Student: The target is a DUF2283 domain-containing protein from unclassified Methanosarcinaceae.

Target sequence: MKSIELAPDSINYDLECDCLSVQFIDGKYEFSKEIGSVILDFGTELDGDTLVPLGFEIIDASTVFGCKKSSLTKNFLREMSIRLKISDKIVLSIQLMTLVRNQKLEKSVNAIGVNSSNIPGIDLGFNASGIGSVTA

Starting minibinder: MTKEELIIMHRDELYEYLKENKGNYTEEDALDIVLGVLEDVAIKMGKKSIDEVPFEQIRLHASRFIKKVKNQ

In silico complex, binder last:
């Protein structure tokens, strides 16, 4: 499994739409795939012809993770860990850690779908730490 | 169902929401909005027109747009 460190600004939460989005890899967009509550984006790497996951989006993210909307903003969201494995199935695991009243709260989403688009085998991890600023 | 029927289904869903919550929108306004979203999708995918966008991509992108509208 290959693991990629994400910059904190790769993670965005639109409070108004309750939409959490994460960018993994730069590429030319080709299609999206809905897996449970998650919309995965796929495309071709900028300097090659390899199909890669570009990122994901979760609408109604506070409901999907079972937390307050504020917990998904950069005021409180601190860490995220993502594992994406694609073979005959698309298996996605998203874990986050947020702060509620100065205590750690961990939430996760697991989604499984059929690889109907015959995406070549993928086994990637993405990690973000230091999301949001605690300077004060 | 056909792509045209799918687009009309999304038009109807958006129209009903706009009518109940925003007022003064017609079915034609809702159609123009849905088609605008799908034209942007076609451009992003490098397609010449909505006709070249696969059925499933139309369904996914239109439905997610409407869901975001309803959340605002």
């Amino acid at each position: 499994m290959k693991s990629i460190e994400l910059a904190p600004d790769s993670i965005n939460y639109d409070l108004e739409c309750d939409c959490l989005s994460v960018q993994f890899i730069d590429g030319k967009y080709e299609f999206s795939k809905e897996i449970g509550s998650v919309i995965l984006d796929f495309g071709t790497e900028l300097d090659g012809d390899t199909l890669v996951p570009l990122g994901f989006e979760i609408i109604d993210a506070s409901t999907v993770f079972g937390c307050k909307k504020s917990s998904l903003t950069k005021n409180f969201l601190r860490e995220m860990s993502i594992r994406l494995k694609i073979s005959d199935k698309i298996v996605l695991s998203i874990q986050l850690m947020t702060l509620v009243r100065n205590q750690k709260l961990e939430k996760s989403v697991n989604a499984i779908g059929v690889n109907s688009s015959n995406i070549p085998g993928i086994d990637l991890g993405f990690n973000a730490s230091g999301i949001g600023s605690v300077t004060a | 169902m056909t792509k045209e029927e799918l687009i009309i289904m999304h038009r109807d869903e958006l129209y009903e929401y706009l009518k109940e919550n925003k007022g003064n929108y017609t079915e034609e306004d809702a159609l123009d909005i849905v088609l605008g979203v799908l034209e942007d999708v076609a451009i992003k995918m490098g397609k010449k027109s909505i006709d070249e966008v696969p059925f499933e991509q139309i369904r996914l992108h239109a439905s997610r747009f409407i869901k975001k509208v309803k959340n605002q």

Tutor: All structures and effects here come from computation, not from experiment.

Student: What does K to E at position 67 of the binder do?

Tutor: It is predicted to diminish binding sharply. K67, on helix 3, lies against the target's I59 and forms a salt bridge with its D60. Glutamate still touches I59 but loses the bridge, and probably repels D60.

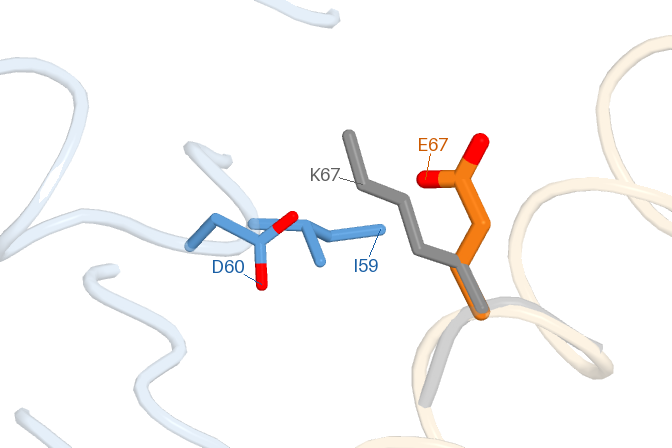
K to E at position 67 near I59 and D60, with the old side chain gray, the new one orange and target residues blue. Each close-up shows one of several predicted models, with close polar atoms joined by dashes; the text follows the consensus of the predictions, so the two can differ.

Student: And K to R at position 67?

Tutor: This swap is predicted to boost binding. Arginine keeps the contacts with the target's I59 and D60 and adds a salt bridge to its E34. That extra reach seems to outweigh the binder's L60 losing touch with target residues E34 and I39. This design becomes the running best.

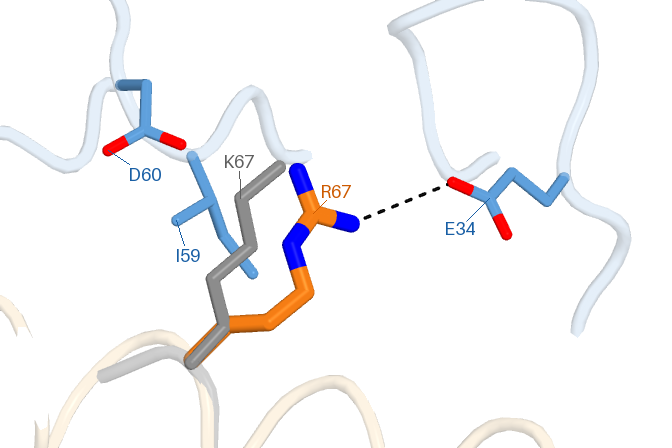
K to R at position 67, with the target's E34, I59 and D60.

Student: How about H to R at position 61 with N to L at position 71?

Tutor: Predicted binding diminishes greatly. On helix 3, H61 hydrogen-bonds to the target's Y29, and N71 to its D60 and C17 backbone. Leucine's side chain cannot make such bonds, but the model cannot place this design reliably, and either swap could be responsible.

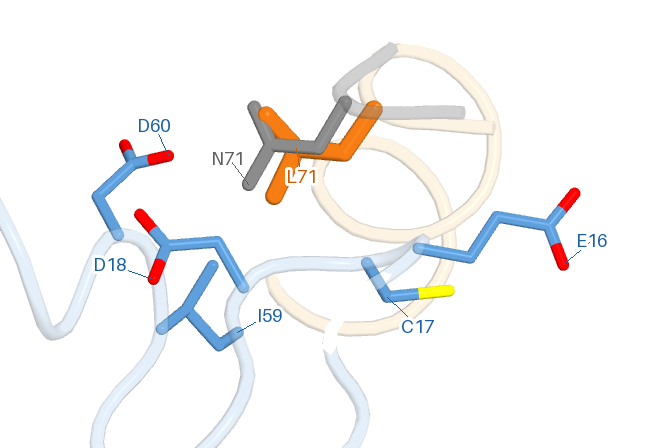
N to L at position 71, with the target's E16, C17, D18, I59 and D60.

Student: What about R to Q at position 64?

Tutor: That is expected to diminish binding. R64, also on helix 3, rests against the target's I39 and forms salt bridges with its D41 and E57. Glutamine touches the target's I39 and I59, but these contacts apparently cannot replace the charge pairing.

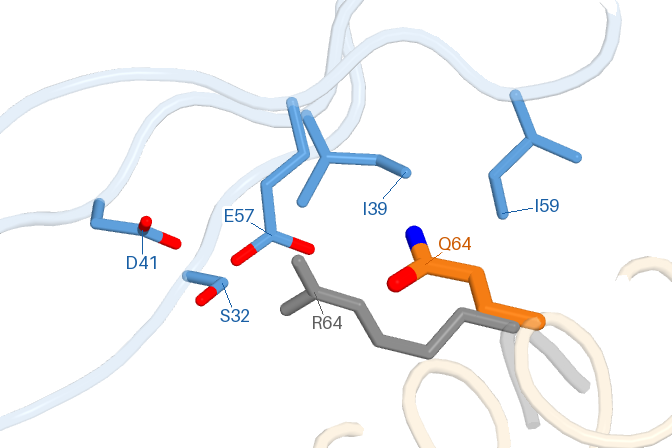
R to Q at position 64, with the target's S32, I39, D41, E57 and I59.

Student: And R to G at position 67?

Tutor: The swap is predicted to diminish binding steeply. Glycine gives up the bridges to the target's E34 and D60 and only grazes its I59. Its flexibility may also weaken the helix.

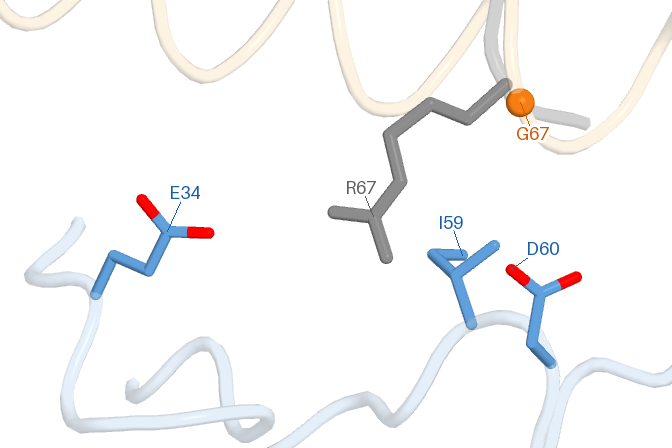
R to G at position 67, with the target's E34, I59 and D60.

Student: What happens with H to Y at position 10 and V to Y at position 69?

Tutor: Together they are predicted to boost binding. Neither position, on helices 1 and 3 respectively, has lasting contact with the target before or after. The binder's K68 gains close contact with the target's E57, but that hardly explains the result, and neither swap can be credited alone. Both join R67 in the running best.

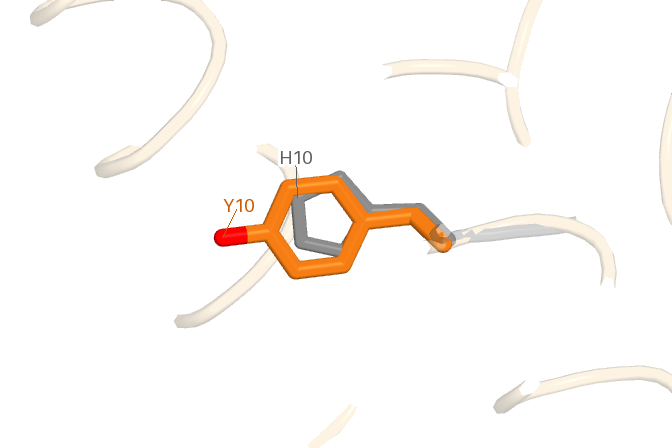
H to Y at position 10, with no target residue near enough to draw.

Student: How do G to P at position 46 and R to K at position 64 fare?

Tutor: They are predicted to diminish binding heavily, and no dependable complex emerges. Lysine keeps the charge but may not span the target's D41 and E57 as arginine does. G46 makes no steady target contact, though proline could distort its loop.

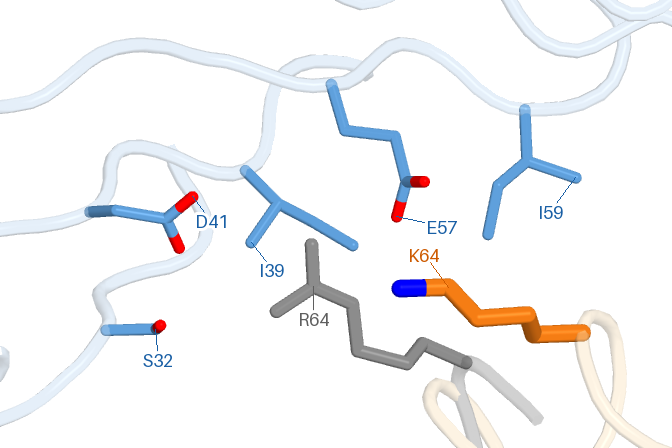
R to K at position 64, overlaid on the earlier pose, with the target's S32, I39, D41, E57 and I59.

Student: What about R to H at position 67 with Q to Y at position 72?

Tutor: Binding is expected to diminish markedly. Histidine touches the target's I59 and hydrogen-bonds to its D60, but both salt bridges vanish. At the binder's tip, Q72 nestles against the target's E16 and C17, whereas tyrosine only brushes E16. The binder's N71 also loses its hydrogen bonds, so the damage may be shared.

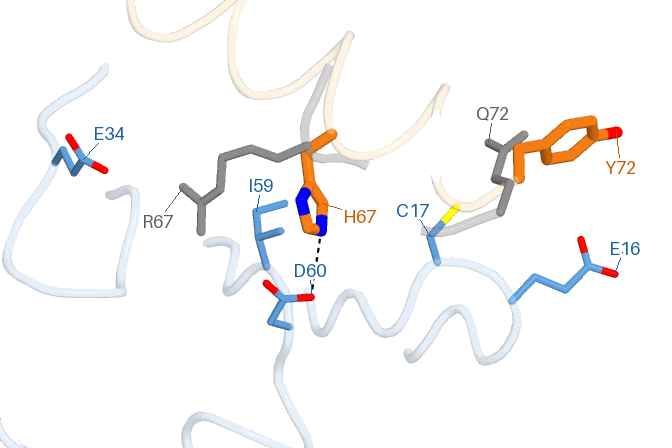
R to H at position 67 and Q to Y at position 72, with the target's E16, C17, E34, I59 and D60.

Student: And K to R at position 68?

Tutor: Predicted binding is essentially unchanged. K68, on helix 3, lies along the target's C17, C19 and I59 and pairs with its E57. Arginine adds a salt bridge to the target's D14 but leaves C17, apparently an even trade. The running best keeps lysine.

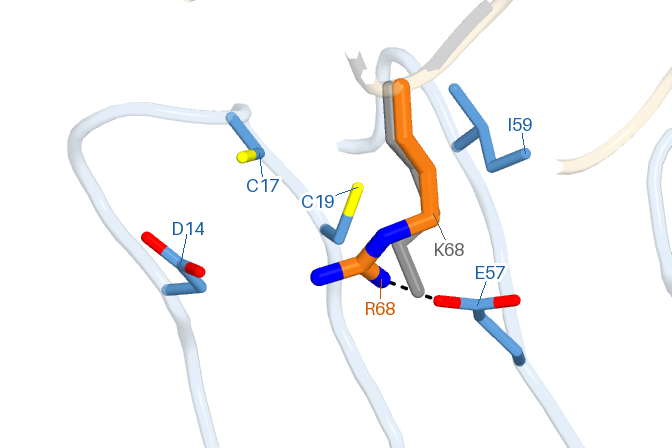
K to R at position 68, with the target's D14, C17, C19, E57 and I59.

Student: What does Q to K at position 57 do?

Tutor: It is predicted to diminish binding severely, leaving the binder's placement uncertain. Q57, early in helix 3, touches the target's F31 and hydrogen-bonds to its Y29 and S32 backbone. Glutamine both donates and accepts hydrogen bonds, while lysine only donates, which may spoil the fit.

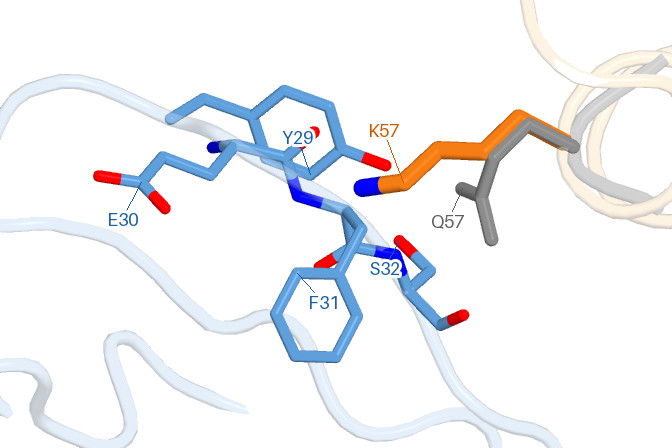
Q to K at position 57, overlaid on the earlier pose, with the target's Y29, E30, F31 and S32.

Student: And L to S at position 60?

Tutor: This swap is expected to diminish binding substantially. L60, on helix 3, sits against the target's strand at S32 and K33. The model finds no convincing arrangement with serine, which is probably too small and polar to cover that surface.

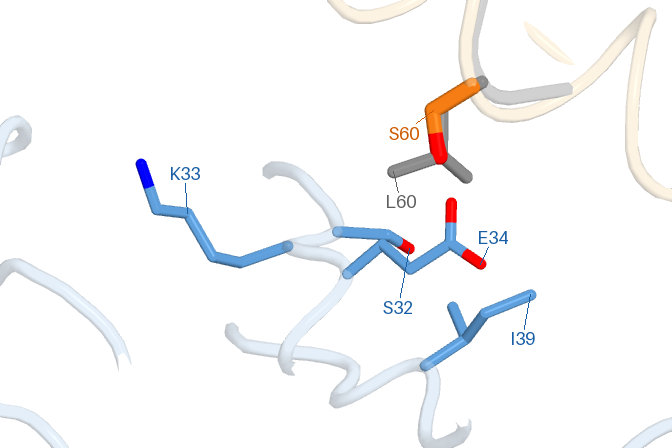
L to S at position 60, overlaid on the earlier pose, with the target's S32, K33, E34 and I39.

Student: How about Q to H at position 57 with N to I at position 71?

Tutor: The pair is predicted to diminish binding sharply, with no trustworthy complex to inspect. Histidine may not reproduce glutamine's bonds to the target's Y29 and S32, and isoleucine cannot replace asparagine's to its C17 and D60. Their effects cannot be separated.

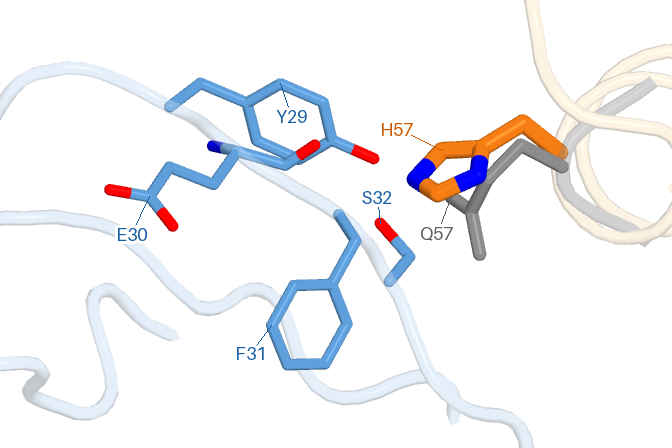
Q to H at position 57, overlaid on the earlier pose, with the target's Y29, E30, F31 and S32.

Student: What about K to R at position 44 with N to H at position 71?

Tutor: Predicted binding diminishes. On helix 2, arginine leans on the target's Y29 just as lysine does. H71 still touches the target's C17 and hydrogen-bonds to its D60, but loses the bond to the C17 backbone. That is a plausible cause, though the swap at 44 may contribute.

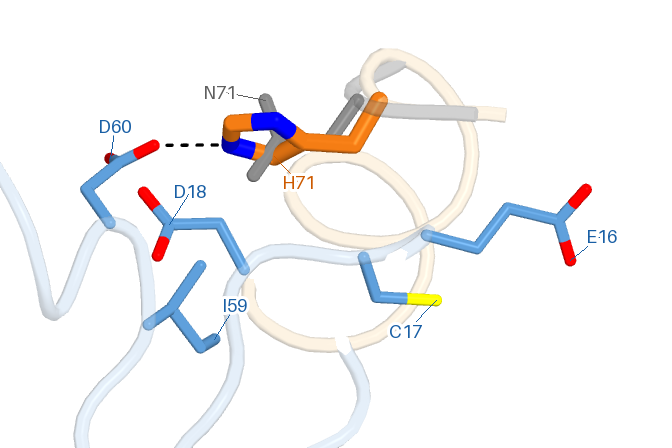
N to H at position 71, with the target's E16, C17, D18, I59 and D60.

Student: And H to Y at position 61?

Tutor: It is predicted to diminish binding greatly. Tyrosine keeps the hydrogen bond to the target's Y29 and even lies against it. Elsewhere, the binder's L60 trades the target's K33 for I39, and its K68 loses some contact with the target's E57. The larger ring may shift the helix, but the contacts do not explain so large a drop.

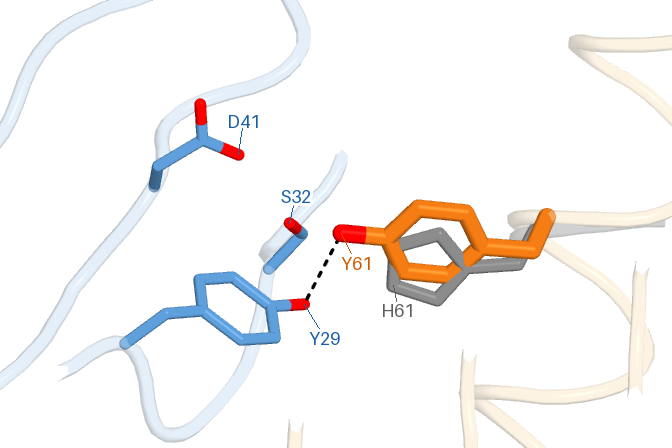
H to Y at position 61, with the target's Y29, S32 and D41.

Student: What comes of G to V at position 46 with H to I at position 61?

Tutor: They are expected to diminish binding steeply, and the model settles on no clear placement. Isoleucine cannot make histidine's hydrogen bond to the target's Y29, and valine may strain the binder's loop. Either could matter.

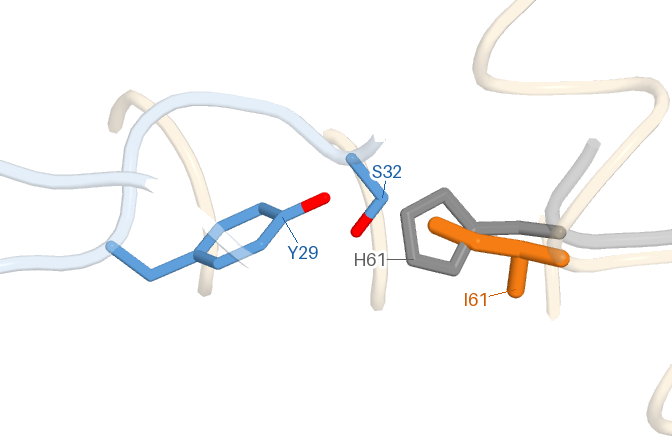
H to I at position 61, overlaid on the earlier pose, with the target's Y29 and S32.

Student: And K to E at position 44 with Q to R at position 57?

Tutor: Predicted binding diminishes heavily, and the new contacts are unresolved. Glutamate reverses a charge beside the target's Y29. Arginine, like lysine at 57, may fail to mimic glutamine's hydrogen bonds, though it is not tested alone.

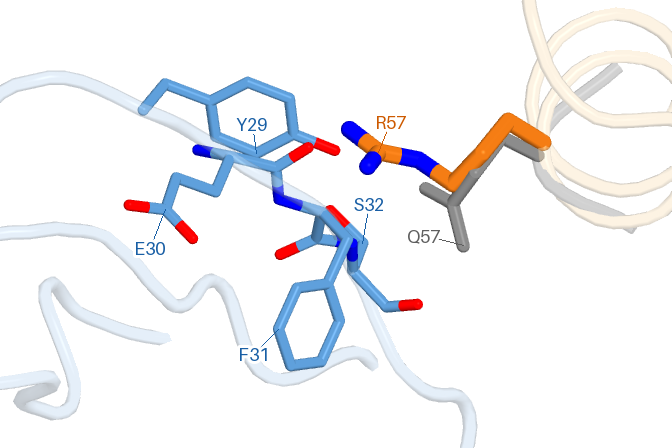
Q to R at position 57, overlaid on the earlier pose, with the target's Y29, E30, F31 and S32.

Student: How about G to W at position 46 with K to E at position 68?

Tutor: These swaps are predicted to diminish binding severely, with no credible docking. Glutamate would face the target's E57 with a like charge where lysine forms a salt bridge. Bulky tryptophan might also upset the binder's loop.

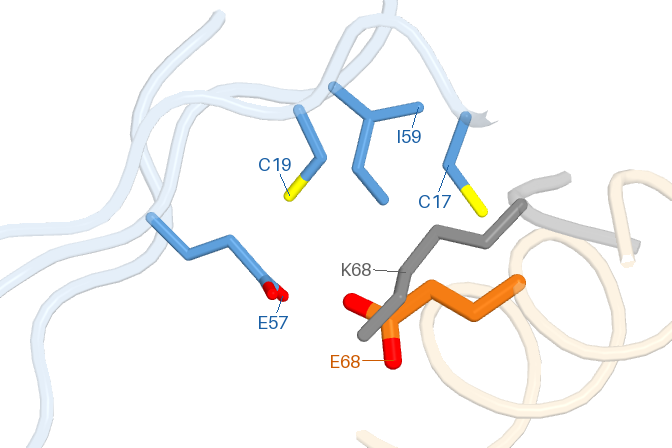
K to E at position 68, overlaid on the earlier pose, with the target's C17, C19, E57 and I59.

Student: And H to M at position 61 with K to M at position 68?

Tutor: That is predicted to diminish binding. M61 loses the hydrogen bond and only skims the target's Y29 and S32. M68 still covers the target's C17, C19 and I59 but cannot pair with its E57, and the binder's R64 loses its bridge to the target's D41. Nonpolar contact seems a poor substitute for these polar ones.

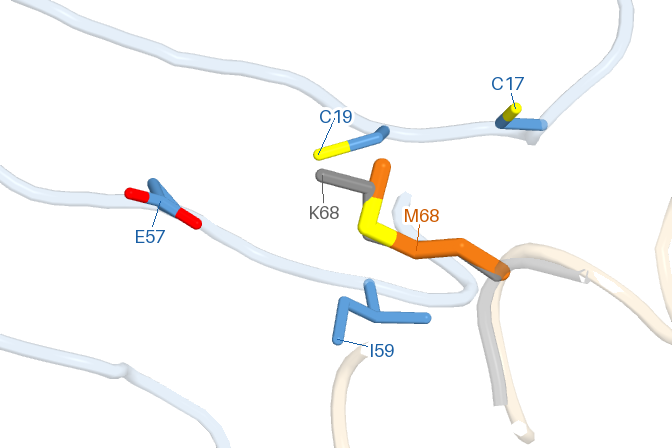
K to M at position 68, with the target's C17, C19, E57 and I59.

Student: Which design is best overall?

Tutor: The one carrying Y10, R67 and Y69. Together these swaps are predicted to boost binding greatly over the start, and the interface is modelled with confidence.

Final sequence: MTKEELIIMYRDELYEYLKENKGNYTEEDALDIVLGVLEDVAIKMGKKSIDEVPFEQIRLHASRFIRKYKNQ

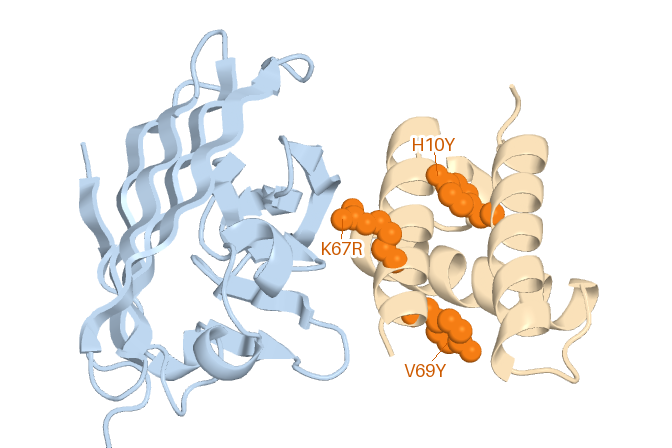
The final complex, with the target pale blue, the binder pale orange and the changed side chains as orange spheres.

Student: So what does this target want from a binder?

Tutor: The predictions favor a helix presenting long, positive side chains to its acidic residues: arginine at 64 for the target's D41 and E57, arginine at 67 for its E34 and D60, and lysine or arginine at 68 for its E57.

They also favor keeping leucine at 60 against the target's strand, and the hydrogen bonds of Q57 and H61 around the target's Y29, which the binder's K44 and M45 also touch. At the other end, N71 and Q72 meet the target near C17, though the evidence for them comes only from paired swaps. The tyrosines at 10 and 69 help as a pair, for unclear reasons.

The predictions argue against acidic or neutral replacements for the positive residues, and against serine at 60, lysine at 57 or tyrosine at 61. Keeping G46 is prudent, although it is never changed alone.